The target is a WYL domain-containing protein, possibly a single domain of it: MKILAEPIDAIVKFKGKEKPIPYKFRYSDAYGRLQEVRVDRILFCDEIKIAGIRALVYRCQSIVNGVEKLYELKYIVPECRWELYKM

The starting design was a nanobody, numbered sequentially along its chain: QVQLQESGGGLVQAGGSLRLSCAVSGSSVSDYNVGWYRQAPGKQREFVASIYSDGYIVYRDSVKGRFTISRDNAKNTVYLQMNSLKPEDTAVYYCNAWTNPEDLSDDLEDYWGQGTQVTVSS

All structures and outcomes described here are computed predictions, plausible but not verified by measurement.

In round 1, the binder's CDR3 received Thr99 to Leu and Asp103 to Asn, and computed binding went up sharply. Leu99 only brushed target Asp40, while Asn103 lost a backbone hydrogen bond to target Lys13. Nearby, binder Pro101 moved from target Ile21 and Tyr23 onto Val39 and Asp40. Binder Trp98 gained packing on target Arg41, and binder Val58 loosened from target Ile63. The loop may have found a better seat, though neither substitution alone could be credited. Both were carried forward.

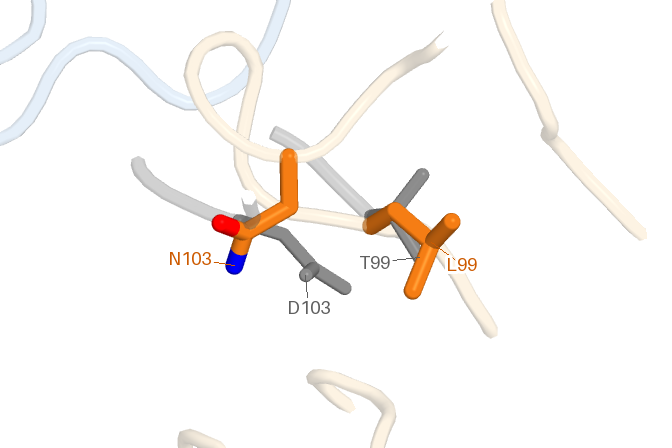
Thr99 to Leu and Asp103 to Asn, with the old binder laid onto the new pose, old side chains gray and new ones orange; target residues, blue in the close-ups, are too distant to appear here. These views use one predicted model apiece and draw its polar contacts as dashes; the discussion ignores those that don't recur across predictions.

Round 2 combined Val58 to Ile in CDR2 with Asn103 to Asp, and the modelled interaction got stronger. Valine had only grazed target Ile63 and Gly66, whereas isoleucine packed against Ile63. Its extra carbon probably improved this hydrophobic contact, although the restored Asp103, which had no steady partner, may also have contributed. This became the best design so far.

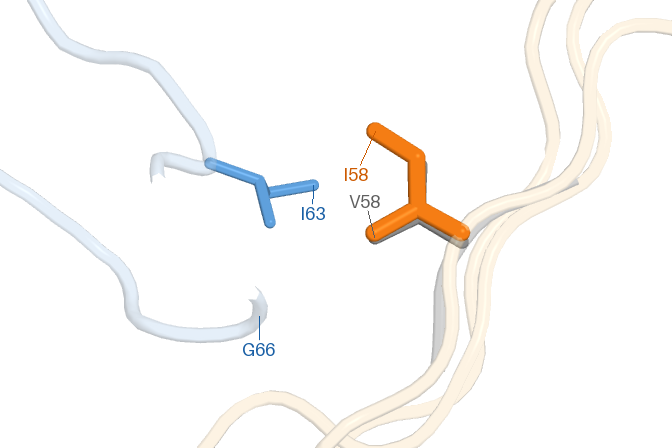
Val58 to Ile beside target Ile63 and Gly66.

Ser50 to Asn and Tyr52 to Trp, both in CDR2, were predicted to weaken binding greatly in round 3. Position 50 stayed at the fringe of target Ile63. Tyr52 had packed on target Arg38 and Asp40 and hydrogen-bonded to Asp40; tryptophan, bulkier and without a hydroxyl, kept only the Asp40 packing. Binder Asp54 and Tyr56 also lost their hold on Arg38, and binder Trp98 left Asp40. New contacts with target Lys13, Tyr23 and Gln61 apparently did not compensate, and the pair was dropped.

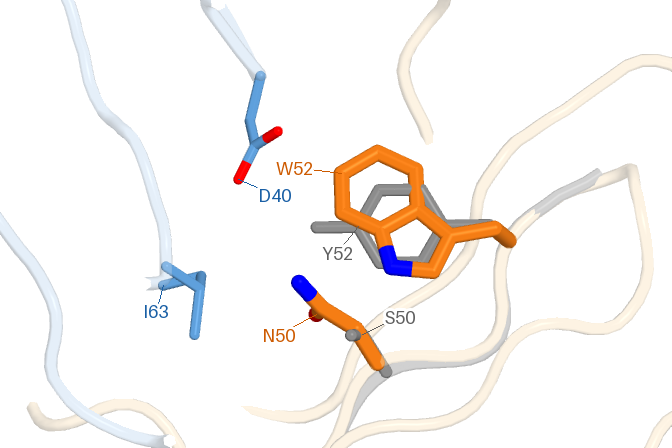
Ser50 to Asn and Tyr52 to Trp near target Asp40 and Ile63, with the old binder laid onto the new pose.

Round 4 tried Tyr56 to Phe in CDR2 and Asn96 to Ser in CDR3, and predicted affinity was much lower. Phenylalanine barely reached target Arg38, on which tyrosine had packed. Serine, shorter than asparagine, lost the hydrogen bond to target Arg41. These modest chemical changes loosened contacts with two arginines at once, and neither was kept.

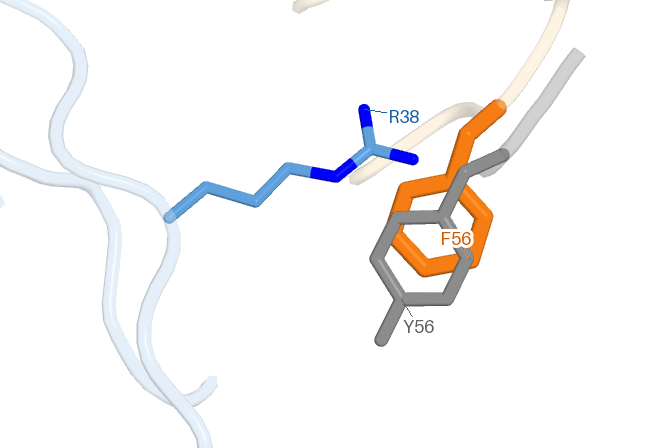
Tyr56 to Phe beside target Arg38.

With Tyr52 to Gln and Tyr56 to Lys, round 5 ranked far below the best design so far. No reliable binding pose emerged. Both rings that had lain against target Arg38 were gone, and lysine may have added repulsion from that positive side chain.

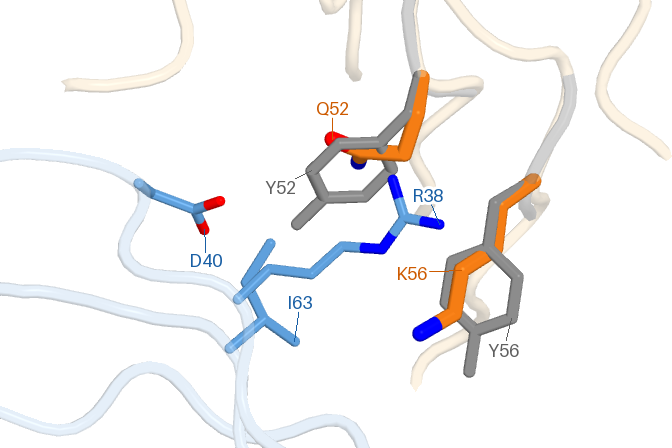
Tyr52 to Gln and Tyr56 to Lys laid onto the earlier pose, near target Arg38, Asp40 and Ile63.

Round 6 introduced Ser28 to Thr in CDR1, with Glu102 to Gln and Asp110 to Ser in CDR3. Computed binding went up. Position 28 made no steady contact before or after. Gln102 retained glutamate's backbone hydrogen bond to target Lys13 and its packing on Lys13 and Tyr23, while Ser110 gave up packing and a salt bridge with target Arg41. The contacts did not explain the gain, but they suggested that neither negative charge was essential. All three substitutions were carried forward.

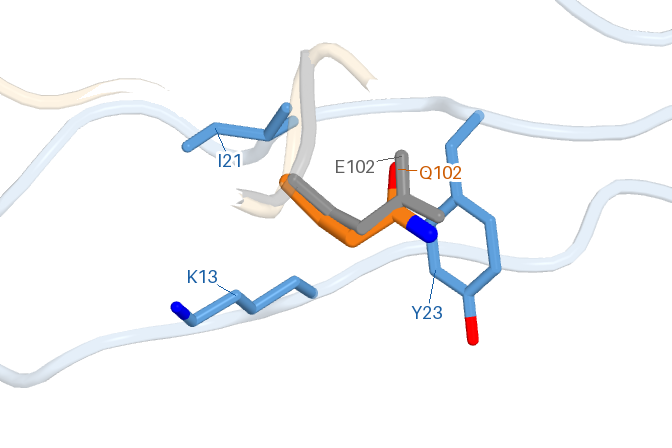
Glu102 to Gln among target Lys13, Ile21 and Tyr23.

In round 7, Tyr56 to Asp, Trp98 to Met and Pro101 to Leu made the modelled interaction far weaker. The variant's placement was too uncertain to assign contacts. It had lost the rings resting on target Arg38 and Asp40, along with a proline that packed on target Val39, Asp40 and Ile42 and probably stiffened CDR3.

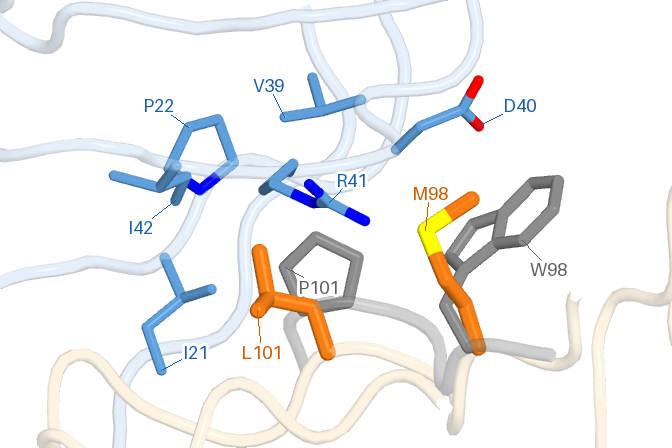
Trp98 to Met and Pro101 to Leu near target Val39, Asp40, Arg41 and Ile42.

Tyr56 to Leu and Ile58 to Val lowered predicted affinity in round 8. Leucine still packed on target Arg38, and binder framework Tyr37 gained a hydrogen bond to target Arg41, but valine again only skimmed target Ile63 and Gly66. This agreed with round 2 in favoring isoleucine, though leucine may have shared the blame. The design was set aside.

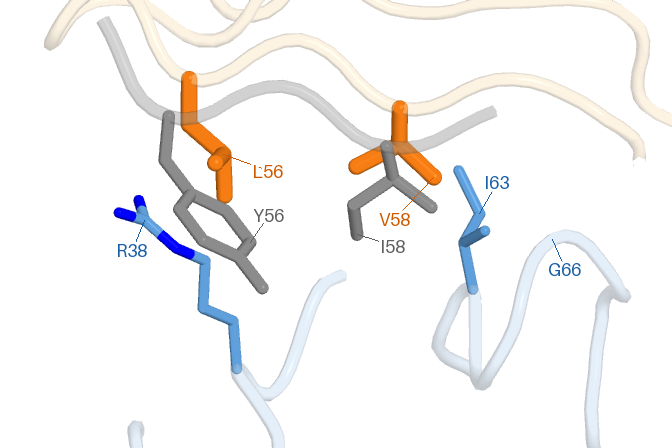
Tyr56 to Leu and Ile58 to Val near target Arg38, Ile63 and Gly66.

Round 9 brought together Asp54 to Lys, Leu99 to Asn and Ser110 to Gln, and computed binding fell steeply. No dependable pose was found. Leu99 and Ser110 had made only marginal contacts, but Asp54 in CDR2 had formed a salt bridge with target Arg38. Reversing that charge was the likeliest cause.

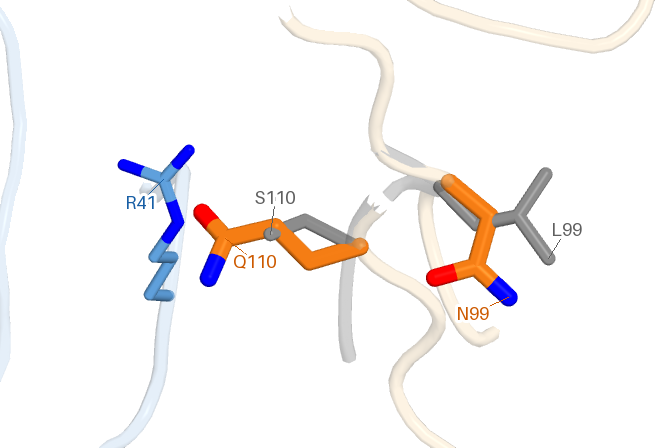
Leu99 to Asn and Ser110 to Gln laid onto the earlier pose, with target Arg41.

Tyr52 to Arg and, in CDR3, Glu109 to Asp ranked much lower in round 10. The model could not place this binder with confidence. Glu109 had only brushed target Arg41 and Leu43, so suspicion fell on position 52. Arginine might have paired with target Asp40, but it removed the ring and brought a positive charge close to target Arg38.

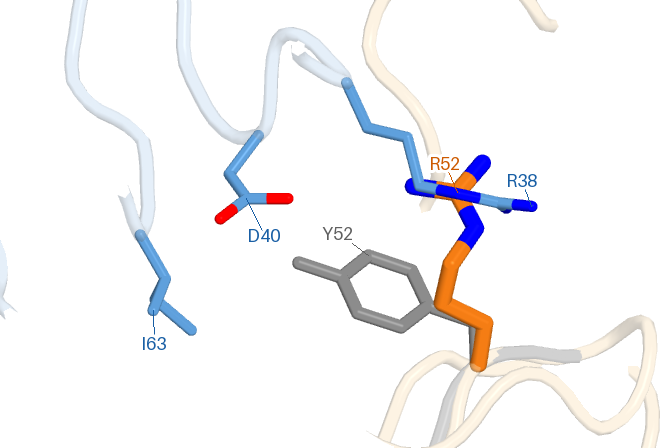
Tyr52 to Arg laid onto the earlier pose, near target Arg38, Asp40 and Ile63.

For round 11, Ile58 to Phe and Asn96 to Thr were predicted to weaken binding severely. The pose became uncertain. Phenylalanine may have been too bulky beside target Ile63, while threonine, like serine earlier, lacked the amide that had hydrogen-bonded to target Arg41.

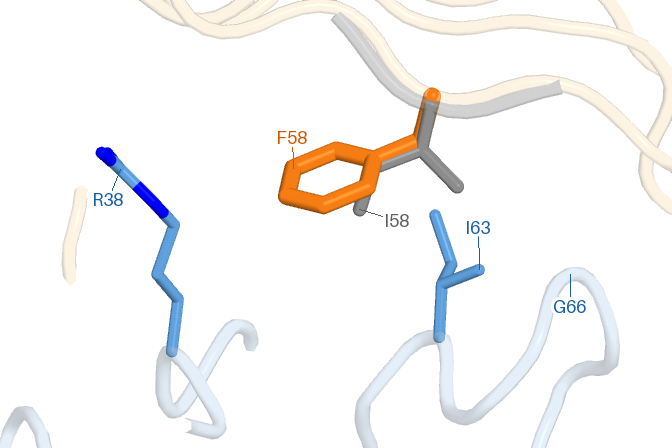
Ile58 to Phe laid onto the earlier pose, near target Arg38, Ile63 and Gly66.

Round 12 paired Trp98 to Arg with Gln102 to Leu, and predicted affinity dropped a long way. No trustworthy pose remained. Although tryptophan had packed on the acidic target Asp40, a positive replacement did not rescue this pair, perhaps because a broad ring mattered more than charge. Leucine also changed the side chain lying against target Lys13 and Tyr23.

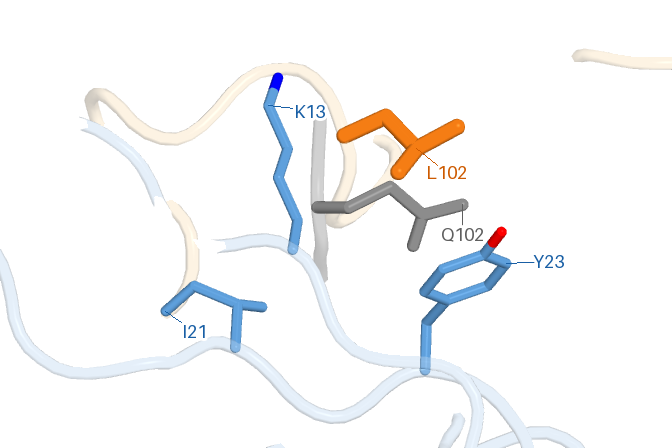
Gln102 to Leu among target Lys13, Ile21 and Tyr23.

The modelled interaction was far weaker in round 13, with Tyr52 to Asn, Tyr56 to Lys and Trp98 to Met. The binder had no convincing placement. Three aromatic side chains had been removed from target Arg38 and Asp40 together, so their separate contributions could not be judged.

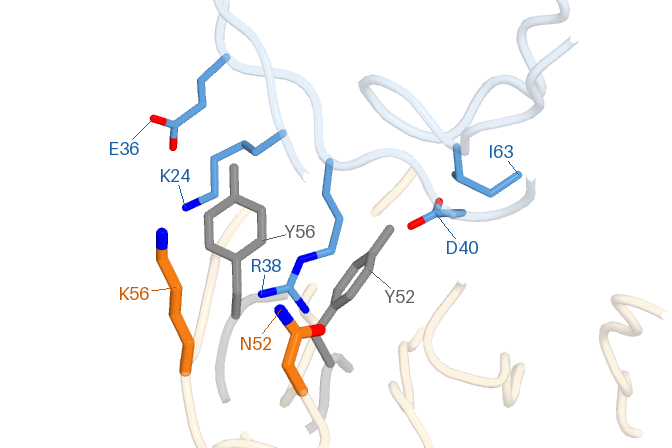
Tyr52 to Asn and Tyr56 to Lys near target Glu36, Arg38 and Asp40.

In round 14, Tyr52 to Glu and Glu109 to Ala sent computed binding sharply down. Again no pose could be trusted. Glutamate might have attracted target Arg38, but it could have repelled target Asp40, to which tyrosine had hydrogen-bonded. The loss of the light Glu109 contacts seemed the lesser change.

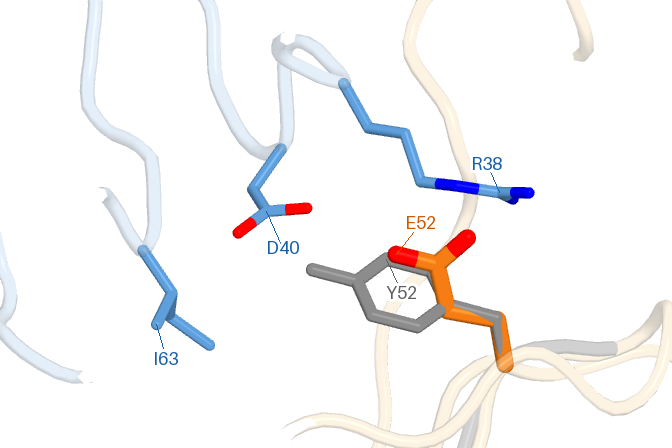
Tyr52 to Glu laid onto the earlier pose, near target Arg38, Asp40 and Ile63.

Round 15, Tyr56 to Asn with Ser110 to Phe, ranked far lower. Phe110 gained packing on target Arg41 and Leu43, binder Tyr37 hydrogen-bonded to target Arg41 and Glu68, and binder Trp98 did so to the backbone of target Asp40. However, Asn56 lost contact with target Arg38, and binder framework Arg45 lost its salt bridge to Glu68. The new contacts appeared to be worth less than the old ones.

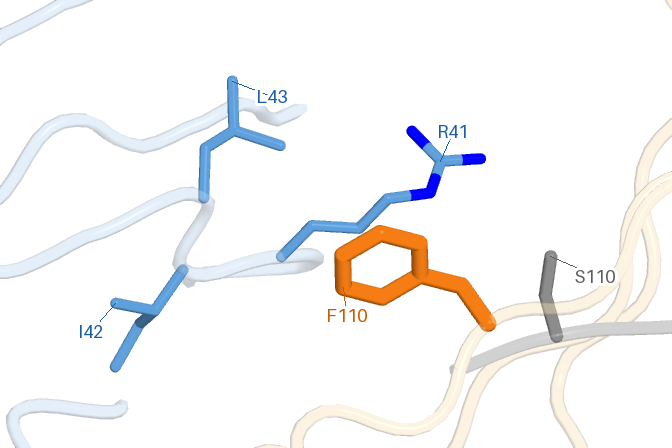
Ser110 to Phe beside target Arg41, Ile42 and Leu43.

Trp98 to Asn and Pro101 to Arg gave much lower predicted affinity in round 16. The complex could not be modelled reliably. As in round 7, two rigid rings had given way to flexible side chains, probably undoing the fit of CDR3 against target Val39, Asp40 and Ile42.

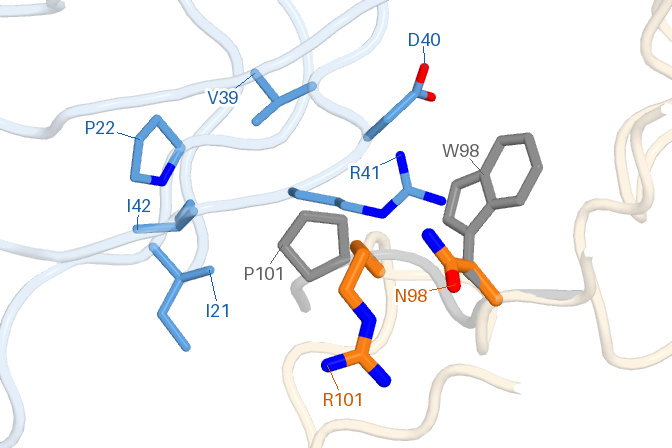
Trp98 to Asn and Pro101 to Arg laid onto the earlier pose, near target Val39, Asp40, Arg41 and Ile42.

Round 17 made Tyr32 to Leu in CDR1 and Ile58 to Ala, which were predicted to weaken binding greatly. Alanine scarcely reached target Ile63, consistent with a need for a longer hydrophobic side chain. Position 32 had no steady target contact in either form, though an effect on loop shape remained possible.

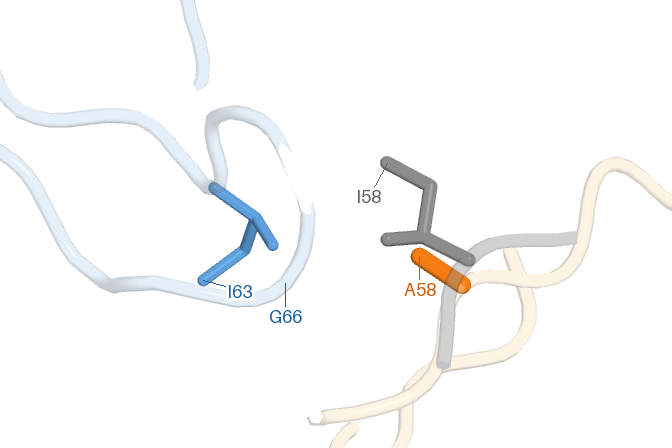
Ile58 to Ala beside target Ile63 and Gly66.

With Tyr56 to Asp and Gln102 to His in round 18, the modelled interaction got much weaker. Histidine preserved the contacts with target Lys13 and Tyr23, and binder Tyr37 gained a hydrogen bond to target Arg41. Asp56 traded packing on target Arg38 for a salt bridge, which may have been a poor exchange on an arginine already paired with binder Asp54.

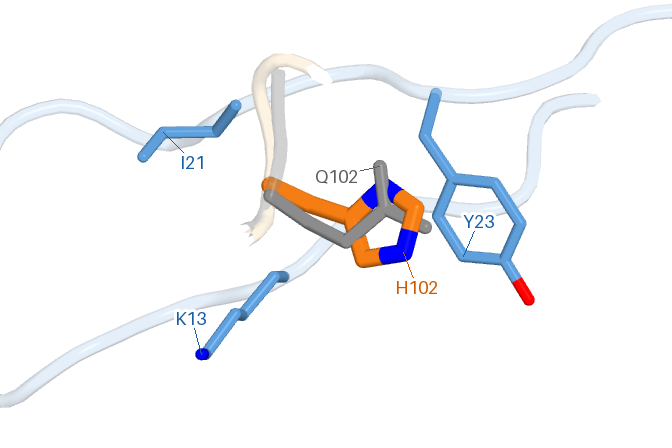
Gln102 to His among target Lys13, Ile21 and Tyr23.

The best design overall came from round 6. It ranked far above the start, had a confidently predicted interface, and differed by Thr28, Ile58, Leu99, Gln102 and Ser110.

Its sequence was: QVQLQESGGGLVQAGGSLRLSCAVSGSTVSDYNVGWYRQAPGKQREFVASIYSDGYIIYRDSVKGRFTISRDNAKNTVYLQMNSLKPEDTAVYYCNAWLNPQDLSDDLESYWGQGTQVTVSS

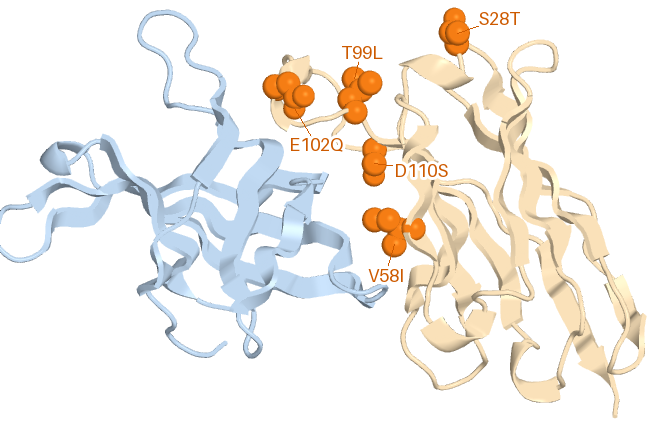
The final complex, with the target pale blue, the binder pale orange and side chains that differ from the start as orange spheres.

The predictions favored a binder that surrounded target Arg38 and Asp40 with aromatic rings and matched polar groups: Tyr52 packing on both and hydrogen-bonding to Asp40, Tyr56 and the acidic Asp54 on Arg38, and Trp98 on Asp40. In CDR3, they favored the amide of Asn96 for target Arg41, the compact Pro101 for target Val39, Asp40 and Ile42, and Gln102 against target Lys13 and Tyr23. Target Ile63 was best met by a medium-sized hydrophobic residue, Ile58. The binder's framework completed the interface, with Phe47 on target Ile63, Gly66 and Glu68, and with Tyr37 packing on Glu68 and Arg45 forming a salt bridge to it.

Since substitutions always came in groups, these preferences remained inferences. The predictions argued against replacing the aromatic residues, even to gain a salt bridge, against positive charges near target Arg38, against replacing binder Asn96 or Pro101, and against shrinking or enlarging binder Ile58.